Side-chain swaps in an antibody Fv against phosphomevalonate dehydratase

The target is the small subunit of an archaeal phosphomevalonate dehydratase, or possibly one domain of it: MKHIQLKGRTISKGQVEGEAIVSHKPISFLGGVNDDGIIIDKENELYGKSIKDKIFVFPTGKGSTVGSYVIYALAKKGILKGIINSQCEVIVATGAILGKIPLVDNIDISKINNGDRVIINGDNGTIKLFKEE

The starting Fv, numbered sequentially along each chain, is: VH: QVQLVESGGNVVQPGRSLRLSCTASGFTIKGYYMHWVRQAPDKGLEWVAIITKNEGYGFYADSVKGRFTISRDNSKDTLYLQMNSLRAEDTAVYYCAKHYVTSNGDNYLDVWGQGTTVTVSS VL: DIQMTQSPSTLSASVGDRVTITCRASQSVYSYLAWYQQKPGKAPKLLIYKASTLQSGVPSRFSGSGSGTEFTLTISGLQPDDFATYYCQQNYLFITFGQGTKVEIK

Folding the sequences together gives this model.
């Protein structure tokens, strides 16, 4: 088992490990993710998929302040475990900080595939990404 | 008809407590974010608090944080605001409001109650 | 916090006039801007959301424009029913209201 370490920027501290679920499109938490962590945005390639128990990887958020509260609620219910972004915007950052969700951005998310095992280290801004060889 | 009706406003002395209620009719509050917004006499609107749809997590303006608690009882279609350690600057008409969500995830306050008046004076 | 500043504070106009109210944000709120109408003794009523989208049931004489930091509410052909105070509200980061613009009809 080979691993790759990616260095980014810490937005929200903490460490978490999980299986990656990757969207290549911006995510709106209000209207795009339901209370159970299912993607309900019909235009997203992950439509109908669950983020529960996964590390959610997406380029950036879209939407407004209520999206921060959606993230908070998903975090407190144990559905949302961690986030990796290309560029984190303030709504997602606020929600992750409030909900104590590890978040690292400034990551080339094209290196992360659905199903990859990843470790977020939000204390030093690094991602361990495990690939099979 | 979709309606929100606030109640529980009163005249109270500083330091006392008061609980406001907001009852919905014509819709159920389950599934909606709900807000309290206040308006001091001859002043503009000030956002006070929001509560999440089902989990009941509350978030507050700095001016009321630690003193006010928003809560909901979805089975009674009722929103509450518990106001402790009241101050003169809390004197206002208090509105409850329903959060509207578009398919694009935009949000704003589309249904408002008539308001209930809280006066804090000695 | 994002401050919302409206101008003018008070506006006098005649029936049939075109009136314009400006709202300025202290930092970009993109298009997350709503406009509300409030008549004396009544609750606010939503007019426009996402800067320019008319709420259902609102007369077409109301229109909104702008993005980023500067926004405009326009009433084309002012009617007696339009005597009210108007508030802008951003909901990009938390929620803040402008201080209001009172429209008086003469």
């Amino acid at each position: 088992m080979k691993h790759i370490q990616l260095k980014g920027r810490t937005i929200s501290k903490g460490q978490v490990e999980g299986e990656a679920i990757v969207s290549h499109k911006p995510i709106s938490f209000l209207g795009g993710v339901n209370d159970d962590g299912i993607i309900i945005d019909k235009e997203n390639e992950l439509y109908g998929k669950s983020i529960k128990d996964k590390i959610f990887v997406f380029p950036t958020g879209k939407g407004s302040t209520v999206g921060s509260y959606v993230i908070y609620a998903l975090a407190k219910k144990g559905i949302l475990k961690g986030i990796i972004n290309s560029q984190c915007e303030v709504i997602v950052a606020t929600g992750a900080i409030l909900g104590k969700i590890p978040l690292v951005d400034n990551i080339d998310i094209s290196k992360i595939n659905n199903g990859d095992r990843v470790i977020i280290n939000g204390d030093n801004g690094t991602i361990k990404l495990f690939k099979e060889e | 008809q979709v309606q929100l009706v606030e109640s529980g406003g009163n005249v109270v002395q500083p330091g006392r407590s008061l609980r406001l209620s907001c009852t919905a009719s014509g819709f159920t509050i389950k599934g909606y974010y709900m807000h309290w917004v206040r308006q001091a006499p001859d002043k503009g609107l000030e956002w006070v608090a929001i509560i999440t749809k089902n989990e009941g997590y509350g978030f507050y303006a700095d001016s009321v944080k630690g003193r006010f608690t928003i809560s909901r009882d979805n089975s009674k279609d009722t929103l509450y605001l518990q106001m402790n350690s009241l101050r003169a600057e809390d004197t206002a008409v208090y509105y409850c409001a329903k959060h509207y969500v578009t398919s694009n995830g935009d949000n704003y306050l589309d249904v408002w109650g008539q308001g209930t008046t809280v006066t804090v004076s000695s | 916090d994002i401050q919302m500043t409206q101008s003018p504070s008070t506006l006098s106009a005649s029936v049939g006039d075109r009136v314009t109210i400006t709202c300025r944000a202290s930092q970009s709120v993109y298009s997350y801007l709503a406009w509300y109408q409030q008549k004396p003794g009544k609750a606010p009523k939503l007019l426009i959301y996402k800067a320019s989208t008319l709420q259902s049931g609102v007369p077409s004489r109301f229109s909104g424009s702008g993005s980023g930091t500067e926004f405009t509410l326009t009433i084309s052909g002012l009617q007696p029913d339009d005597f009210a105070t108007y508030y802008c509200q951003q909901n990009y980061l938390f929620i803040t209201f402008g201080q209001g613009t009172k429209v008086e009809i003469k």

All structures and outcomes here are computed predictions, and none comes from an assay.

Step 1. With light-chain Phe94Leu, predicted affinity falls far below that of the starting design, which remains the incumbent. In CDR-L3, Phe94 hydrogen bonds through its backbone to target Thr65. Leucine could offer the same backbone, yet the variant cannot be placed reliably on the target. This suggests that an aromatic ring in this part of the loop helps to seat it.

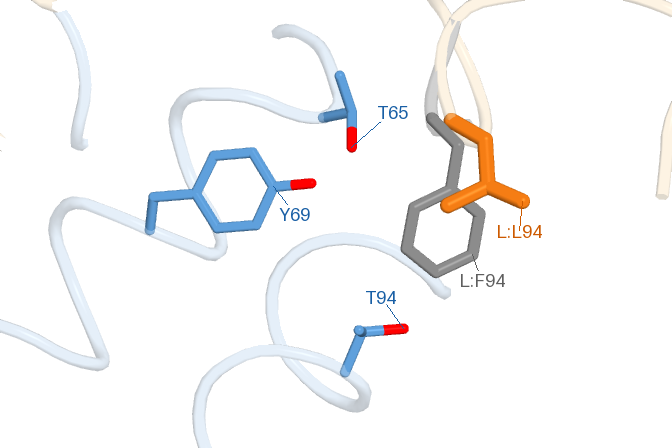
Light-chain Phe94Leu, laid onto the earlier design's pose, with the old side chain in gray, the new one in orange and target Thr65, Tyr69 and Thr94 in blue. In every panel, a dashed line is a polar contact in that particular model; the text counts only contacts that most of the models share.

Step 2. The swap is heavy-chain Asn107Ala, and the predicted outcome is a large loss of affinity. Asn107, in CDR-H3, rests against target Leu30 and hydrogen bonds to target Ser64. Alanine is shorter and has no polar group, which may explain the loss, although the variant yields no dependable structure to inspect. The incumbent stays.

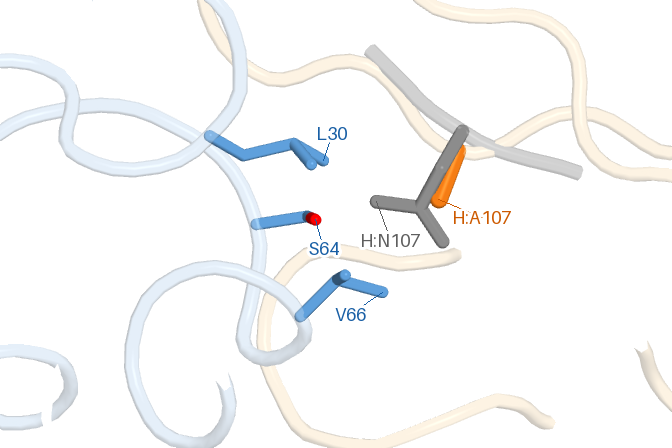
Heavy-chain Asn107Ala with target Leu30, Ser64 and Val66.

Step 3. Calculations indicate that heavy-chain Tyr33Ala strongly disfavors complex formation, so it is dropped. This CDR-H1 tyrosine lies against Val66, on a target helix. With alanine the binding geometry becomes uncertain, plausibly because a methyl group cannot cover the nonpolar valine as a ring does.

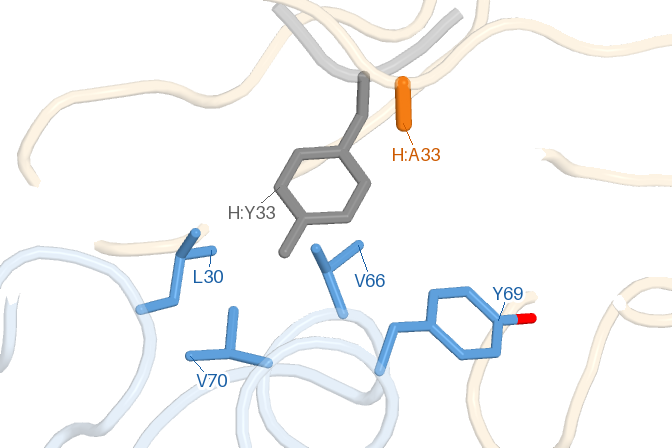
Heavy-chain Tyr33Ala with target Leu30, Val66, Tyr69 and Val70.

Step 4. In silico, heavy-chain Asn54Tyr with light-chain Leu93Thr should lower affinity sharply. Asn54, in CDR-H2, hydrogen bonds to target Asp35, while Leu93, in CDR-L3, meets target Val90. One swap puts a bulky ring at a polar contact, and the other puts a small polar group at a hydrophobic one. Either could be responsible, as no trustworthy model of the complex emerges. Neither is kept.

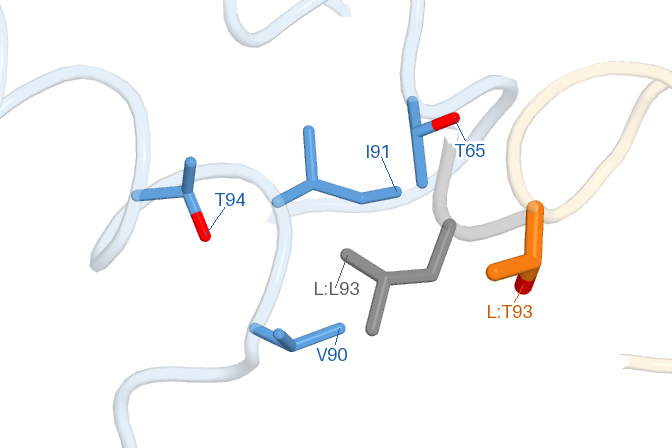
Light-chain Leu93Thr with target Thr65, Val90, Ile91 and Thr94.

Step 5. After heavy-chain Tyr33Phe, heavy-chain His99Gly and light-chain Tyr32Arg, the Fv is expected to bind much more loosely. Phe33 still covers target Val66 and adds target Tyr69, but Gly99 in CDR-H3 gives up the histidine's contact with Val66. In CDR-L1, Arg32 preserves the hydrogen bond to the backbone of target Gly63 while losing the ring's packing there. Elsewhere, heavy-chain Lys53 loses its salt bridge to target Asp35, and CDR-H3 lets go of target Leu30. The cost cannot be assigned to one swap, and the incumbent stands.

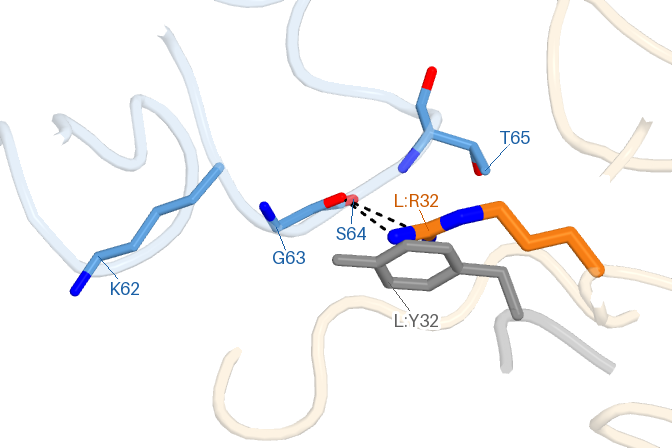
Light-chain Tyr32Arg with target Lys62, Gly63, Ser64 and Thr65.

Step 6. With heavy-chain Val101Ile, predicted affinity rises, and the variant becomes the incumbent. Both side chains reach from CDR-H3 to Leu30 in a target loop, and isoleucine's extra carbon probably makes a fuller hydrophobic fit. The gain comes even though heavy-chain Asn107 leaves that leucine and light-chain Tyr32 loses its hydrogen bond to target Gly63.

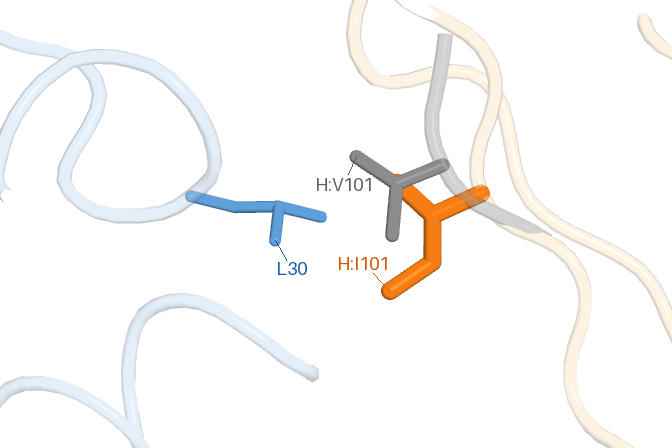
Heavy-chain Val101Ile with target Leu30.

Step 7. For heavy-chain Asn107Glu with light-chain Asn91Leu, the predicted outcome is a gain of affinity, and both are carried forward. Glu107 maintains the hydrogen bond to target Ser64, and a carboxylate is a good acceptor for such a bond. Leu91, in CDR-L3, only grazes that serine, losing the backbone hydrogen bond that Asn91 made. Nearby, target Thr65 gains a backbone hydrogen bond from light-chain Tyr92 and packing from light-chain Phe94. The loop may be sitting more snugly, but neither swap can take the credit alone.

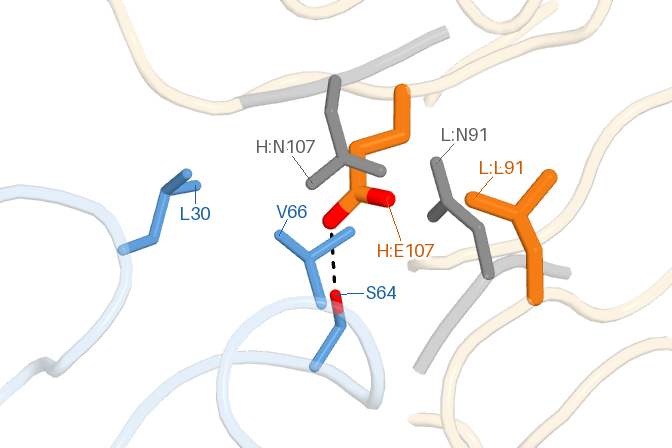
Heavy-chain Asn107Glu and light-chain Asn91Leu with target Leu30, Ser64 and Val66.

Step 8. Calculations indicate that heavy-chain Glu55Phe with light-chain Leu91Tyr strongly disfavors the complex. Glu55, in CDR-H2, sits near the like charge of target Asp35, but it also touches target Ala73 and forms a salt bridge with target Lys77. Phenylalanine retains only packing against the lysine. Tyr91 merely brushes target Ser64 and Thr65, and the Thr65 contacts gained in step 7 disappear. The missing salt bridge, a disturbed CDR-L3 or both may outweigh any relief from repulsion. The pair is discarded.

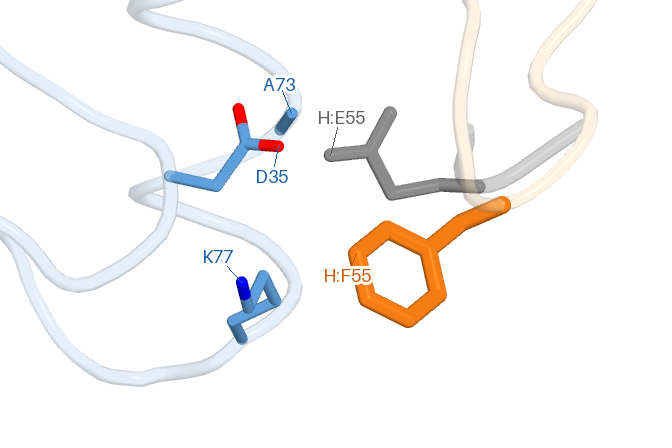
Heavy-chain Glu55Phe with target Asp35, Ala73 and Lys77.

Step 9. In silico, light-chain Phe94Leu, now made on the current incumbent, should lower affinity. Here the ring lies against target Thr65, Tyr69 and Thr94, whereas leucine keeps only the backbone hydrogen bond to Thr65. Heavy-chain Tyr33 and Ile101 also lose touch with target Tyr69 and Val66, respectively. Leucine by itself seems unable to replace an aromatic ring on this helical surface, so the incumbent holds.

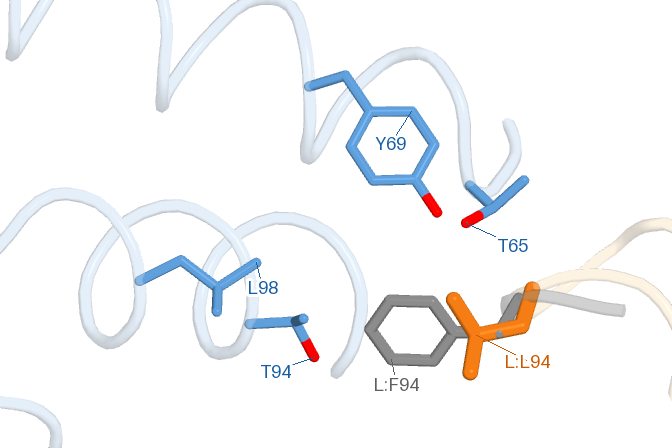
Light-chain Phe94Leu with target Thr65, Tyr69, Thr94 and Leu98.

Step 10. After heavy-chain Gly105Leu, the Fv is predicted to bind tighter, and the swap joins the incumbent. Glycine at this CDR-H3 position has no lasting contact with the target, while leucine reaches target Leu30 and Gly31. Covering more of that loop with a nonpolar side chain probably outweighs the packing lost between heavy-chain Ile101 and target Val66, and between light-chain Tyr92 and target Ser64.

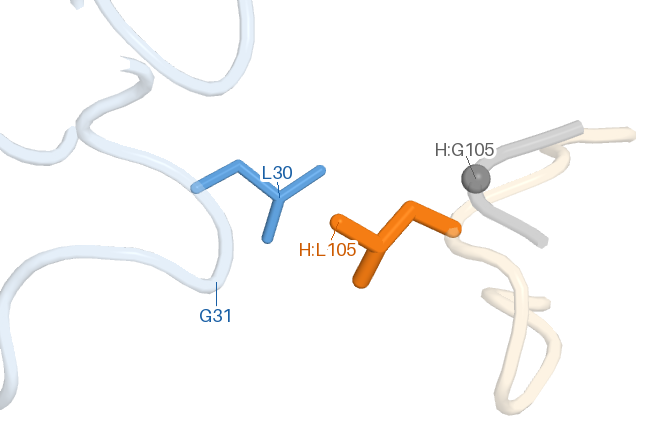
Heavy-chain Gly105Leu with target Leu30 and Gly31.

Step 11. With heavy-chain Ser103Pro, light-chain Phe94Leu and light-chain Ile95Phe, computed affinity rises, and all three enter the incumbent. Leu94 only skims target Thr65 and Tyr69, but Phe95 now settles against both, where isoleucine had no consistent contact. In effect, the aromatic ring moves one place along CDR-L3, which may be why Leu94 is now tolerated. Heavy-chain position 103 has no stable target contact as serine or proline, so the contacts do not reveal what it contributes.

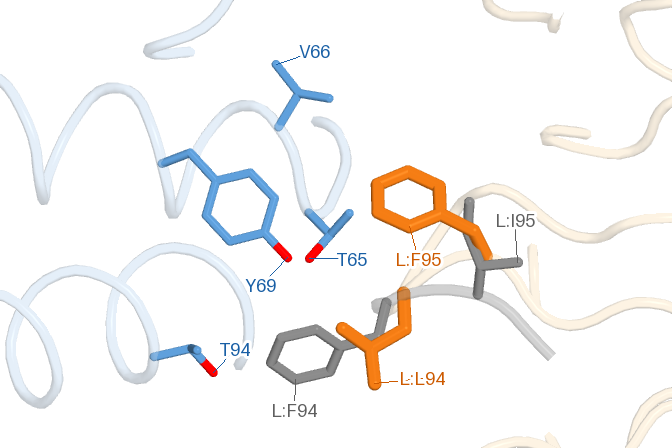
Light-chain Phe94Leu and Ile95Phe with target Thr65, Val66, Tyr69 and Thr94.

Step 12. The swap is heavy-chain Leu105Tyr, and the predicted outcome is essentially no change in affinity. In the incumbent, Leu105 now contacts only target Gly31. Tyrosine spans both target Leu30 and Gly31, and light-chain Tyr92 gains a backbone hydrogen bond to target Thr65. The contacts do not explain why these additions bring no benefit. The position appears to accept either large side chain, and leucine stays.

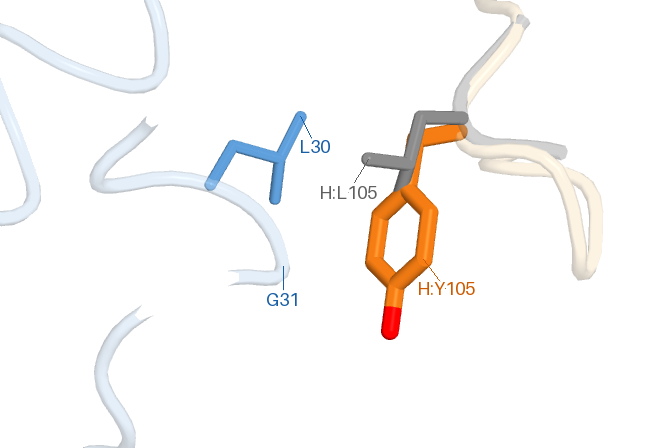
Heavy-chain Leu105Tyr with target Leu30 and Gly31.

Step 13. Calculations indicate that light-chain Phe95Ile strongly disfavors complex formation. This reversal isolates one swap from step 11, removing its packing against target Thr65 and Tyr69 and leaving no ring at either light-chain position 94 or 95. New contacts from heavy-chain His99 to target Val66 and from heavy-chain Glu107 to target Leu30 do not compensate. The result supports the idea that this patch needs an aromatic partner, and Phe95 is retained.

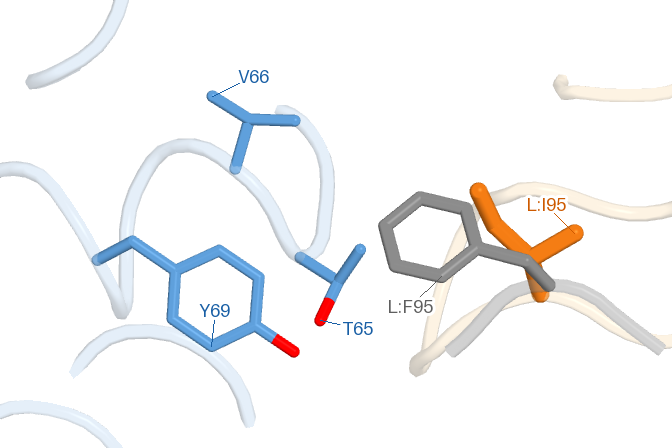
Light-chain Phe95Ile with target Thr65, Val66 and Tyr69.

Step 14. In silico, light-chain Tyr92Ala should lower affinity greatly. Tyr92 makes a backbone-to-backbone hydrogen bond with target Thr65 and leans on the helical target residues Val90 and Ile91. Alanine has only glancing contact with Thr65 and Val90. The large side chain probably both covers the hydrophobic patch and holds the backbone in place for its hydrogen bond. The incumbent keeps tyrosine.

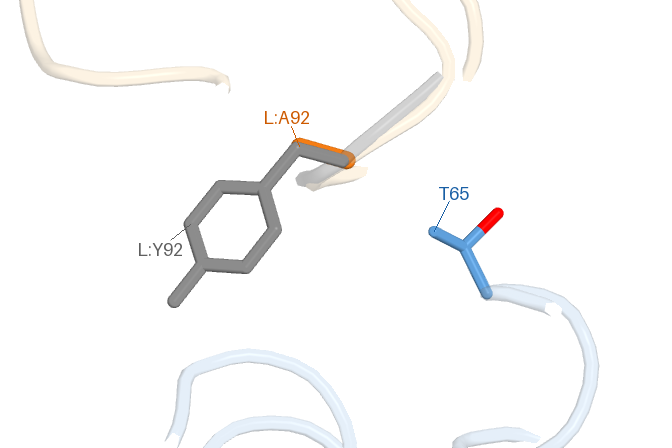
Light-chain Tyr92Ala with target Thr65, the old binder laid onto the new pose.

Step 15. After heavy-chain Asn54Lys, the Fv is expected to bind about as before. The hydrogen bond to target Asp35 becomes a salt bridge, while heavy-chain Leu105 regains target Leu30 and heavy-chain Glu55 loses target Ala73. A charge pair need not improve on a neutral hydrogen bond, perhaps because ordering a lysine and stripping away its water offset the attraction. Asn54 remains.

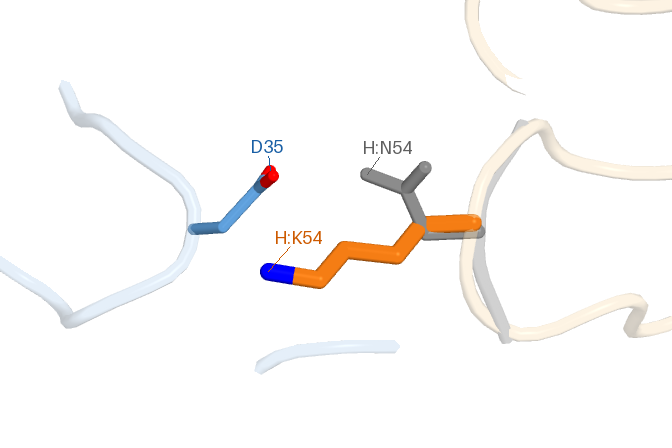
Heavy-chain Asn54Lys with target Asp35.

Step 16. With heavy-chain Phe59Met, modelled affinity falls steeply. This CDR-H2 ring contacts both Tyr69 and Tyr72 on the target helix, whereas methionine reaches only Tyr69. Neighbors pick up new packing, but heavy-chain Asn54 loses its hydrogen bond to target Asp35, and heavy-chain Glu55 no longer rests against target Lys77. A flexible chain seems a poor substitute for a ring that fits both tyrosines, and the swap is dropped.

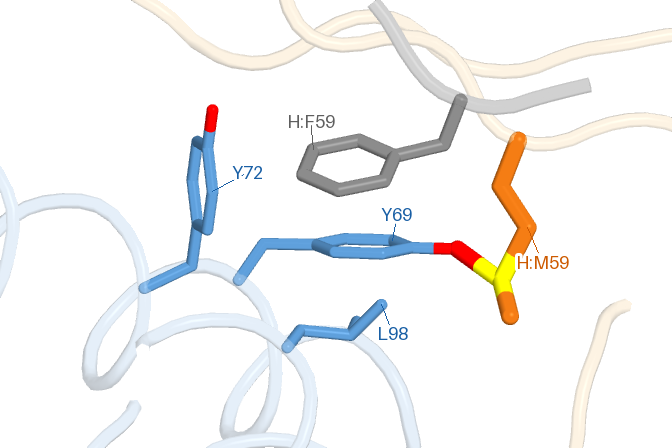
Heavy-chain Phe59Met with target Tyr69, Tyr72 and Leu98.

Step 17. For heavy-chain Ile50Val with heavy-chain Phe59Trp, the predicted outcome is a large loss of affinity. Ile50, in CDR-H2, supports target Tyr69, but the shorter valine leaves it and only brushes target Val66. Trp59 keeps Tyr69 and reaches target Thr65 and Val66, yet loses target Tyr72, as methionine did. That shared loss suggests that Tyr72 matters, although the effects of the two swaps cannot be separated. The incumbent is unchanged.

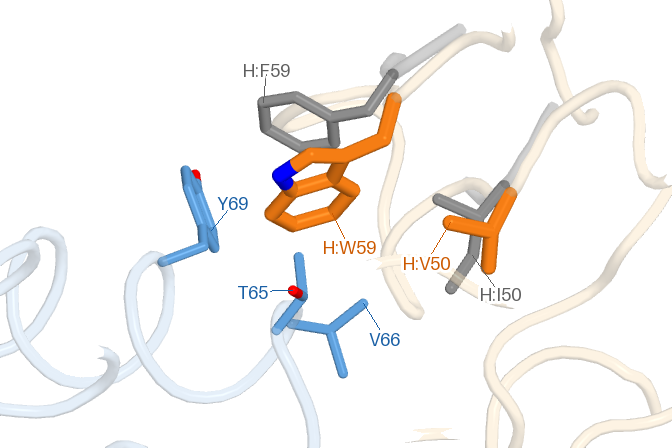
Heavy-chain Phe59Trp and Ile50Val with target Thr65, Val66 and Tyr69, the old binder laid onto the new pose.

The best design overall is the incumbent from step 11: VH: QVQLVESGGNVVQPGRSLRLSCTASGFTIKGYYMHWVRQAPDKGLEWVAIITKNEGYGFYADSVKGRFTISRDNSKDTLYLQMNSLRAEDTAVYYCAKHYITPNLDEYLDVWGQGTTVTVSS VL: DIQMTQSPSTLSASVGDRVTITCRASQSVYSYLAWYQQKPGKAPKLLIYKASTLQSGVPSRFSGSGSGTEFTLTISGLQPDDFATYYCQQLYLLFTFGQGTKVEIK

It carries heavy-chain Val101Ile, Ser103Pro, Gly105Leu and Asn107Glu, with light-chain Asn91Leu, Phe94Leu and Ile95Phe. Its interface is modelled with confidence, and it is predicted to bind far better than the starting Fv.

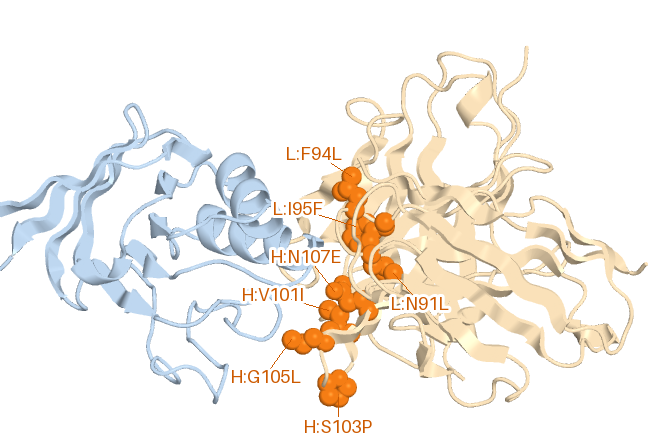
The whole final complex, with the target in pale blue, the binder in pale orange and the side chains that differ from the start as orange spheres.

Against this target, the predictions favor aromatic and hydrophobic cover along the helix from Thr65 to Lys77. Light-chain Phe95 meets target Thr65 and Tyr69, heavy-chain Tyr33 covers target Val66, and heavy-chain Ile50, Tyr57 and Phe59 share target Tyr69, Tyr72, Ala73 and Lys76. To either side, light-chain Tyr92 and Leu93 cover the target's Val90 and Ile91 patch, while the target's Leu30 and Gly31 loop is best served by isoleucine at heavy-chain 101 and leucine or tyrosine at heavy-chain 105.

The favored designs also supply polar partners: a hydrogen-bonding side chain such as glutamate at heavy-chain 107 for target Ser64, asparagine or lysine at heavy-chain 54 for target Asp35, and heavy-chain Glu55 for target Lys77, though that glutamate is never tested alone. The predictions argue against cutting heavy-chain 33, heavy-chain 107 or light-chain 92 down to alanine, giving up the fit of heavy-chain Phe59 against both target tyrosines, or leaving light-chain 94 and 95 without an aromatic ring at either position.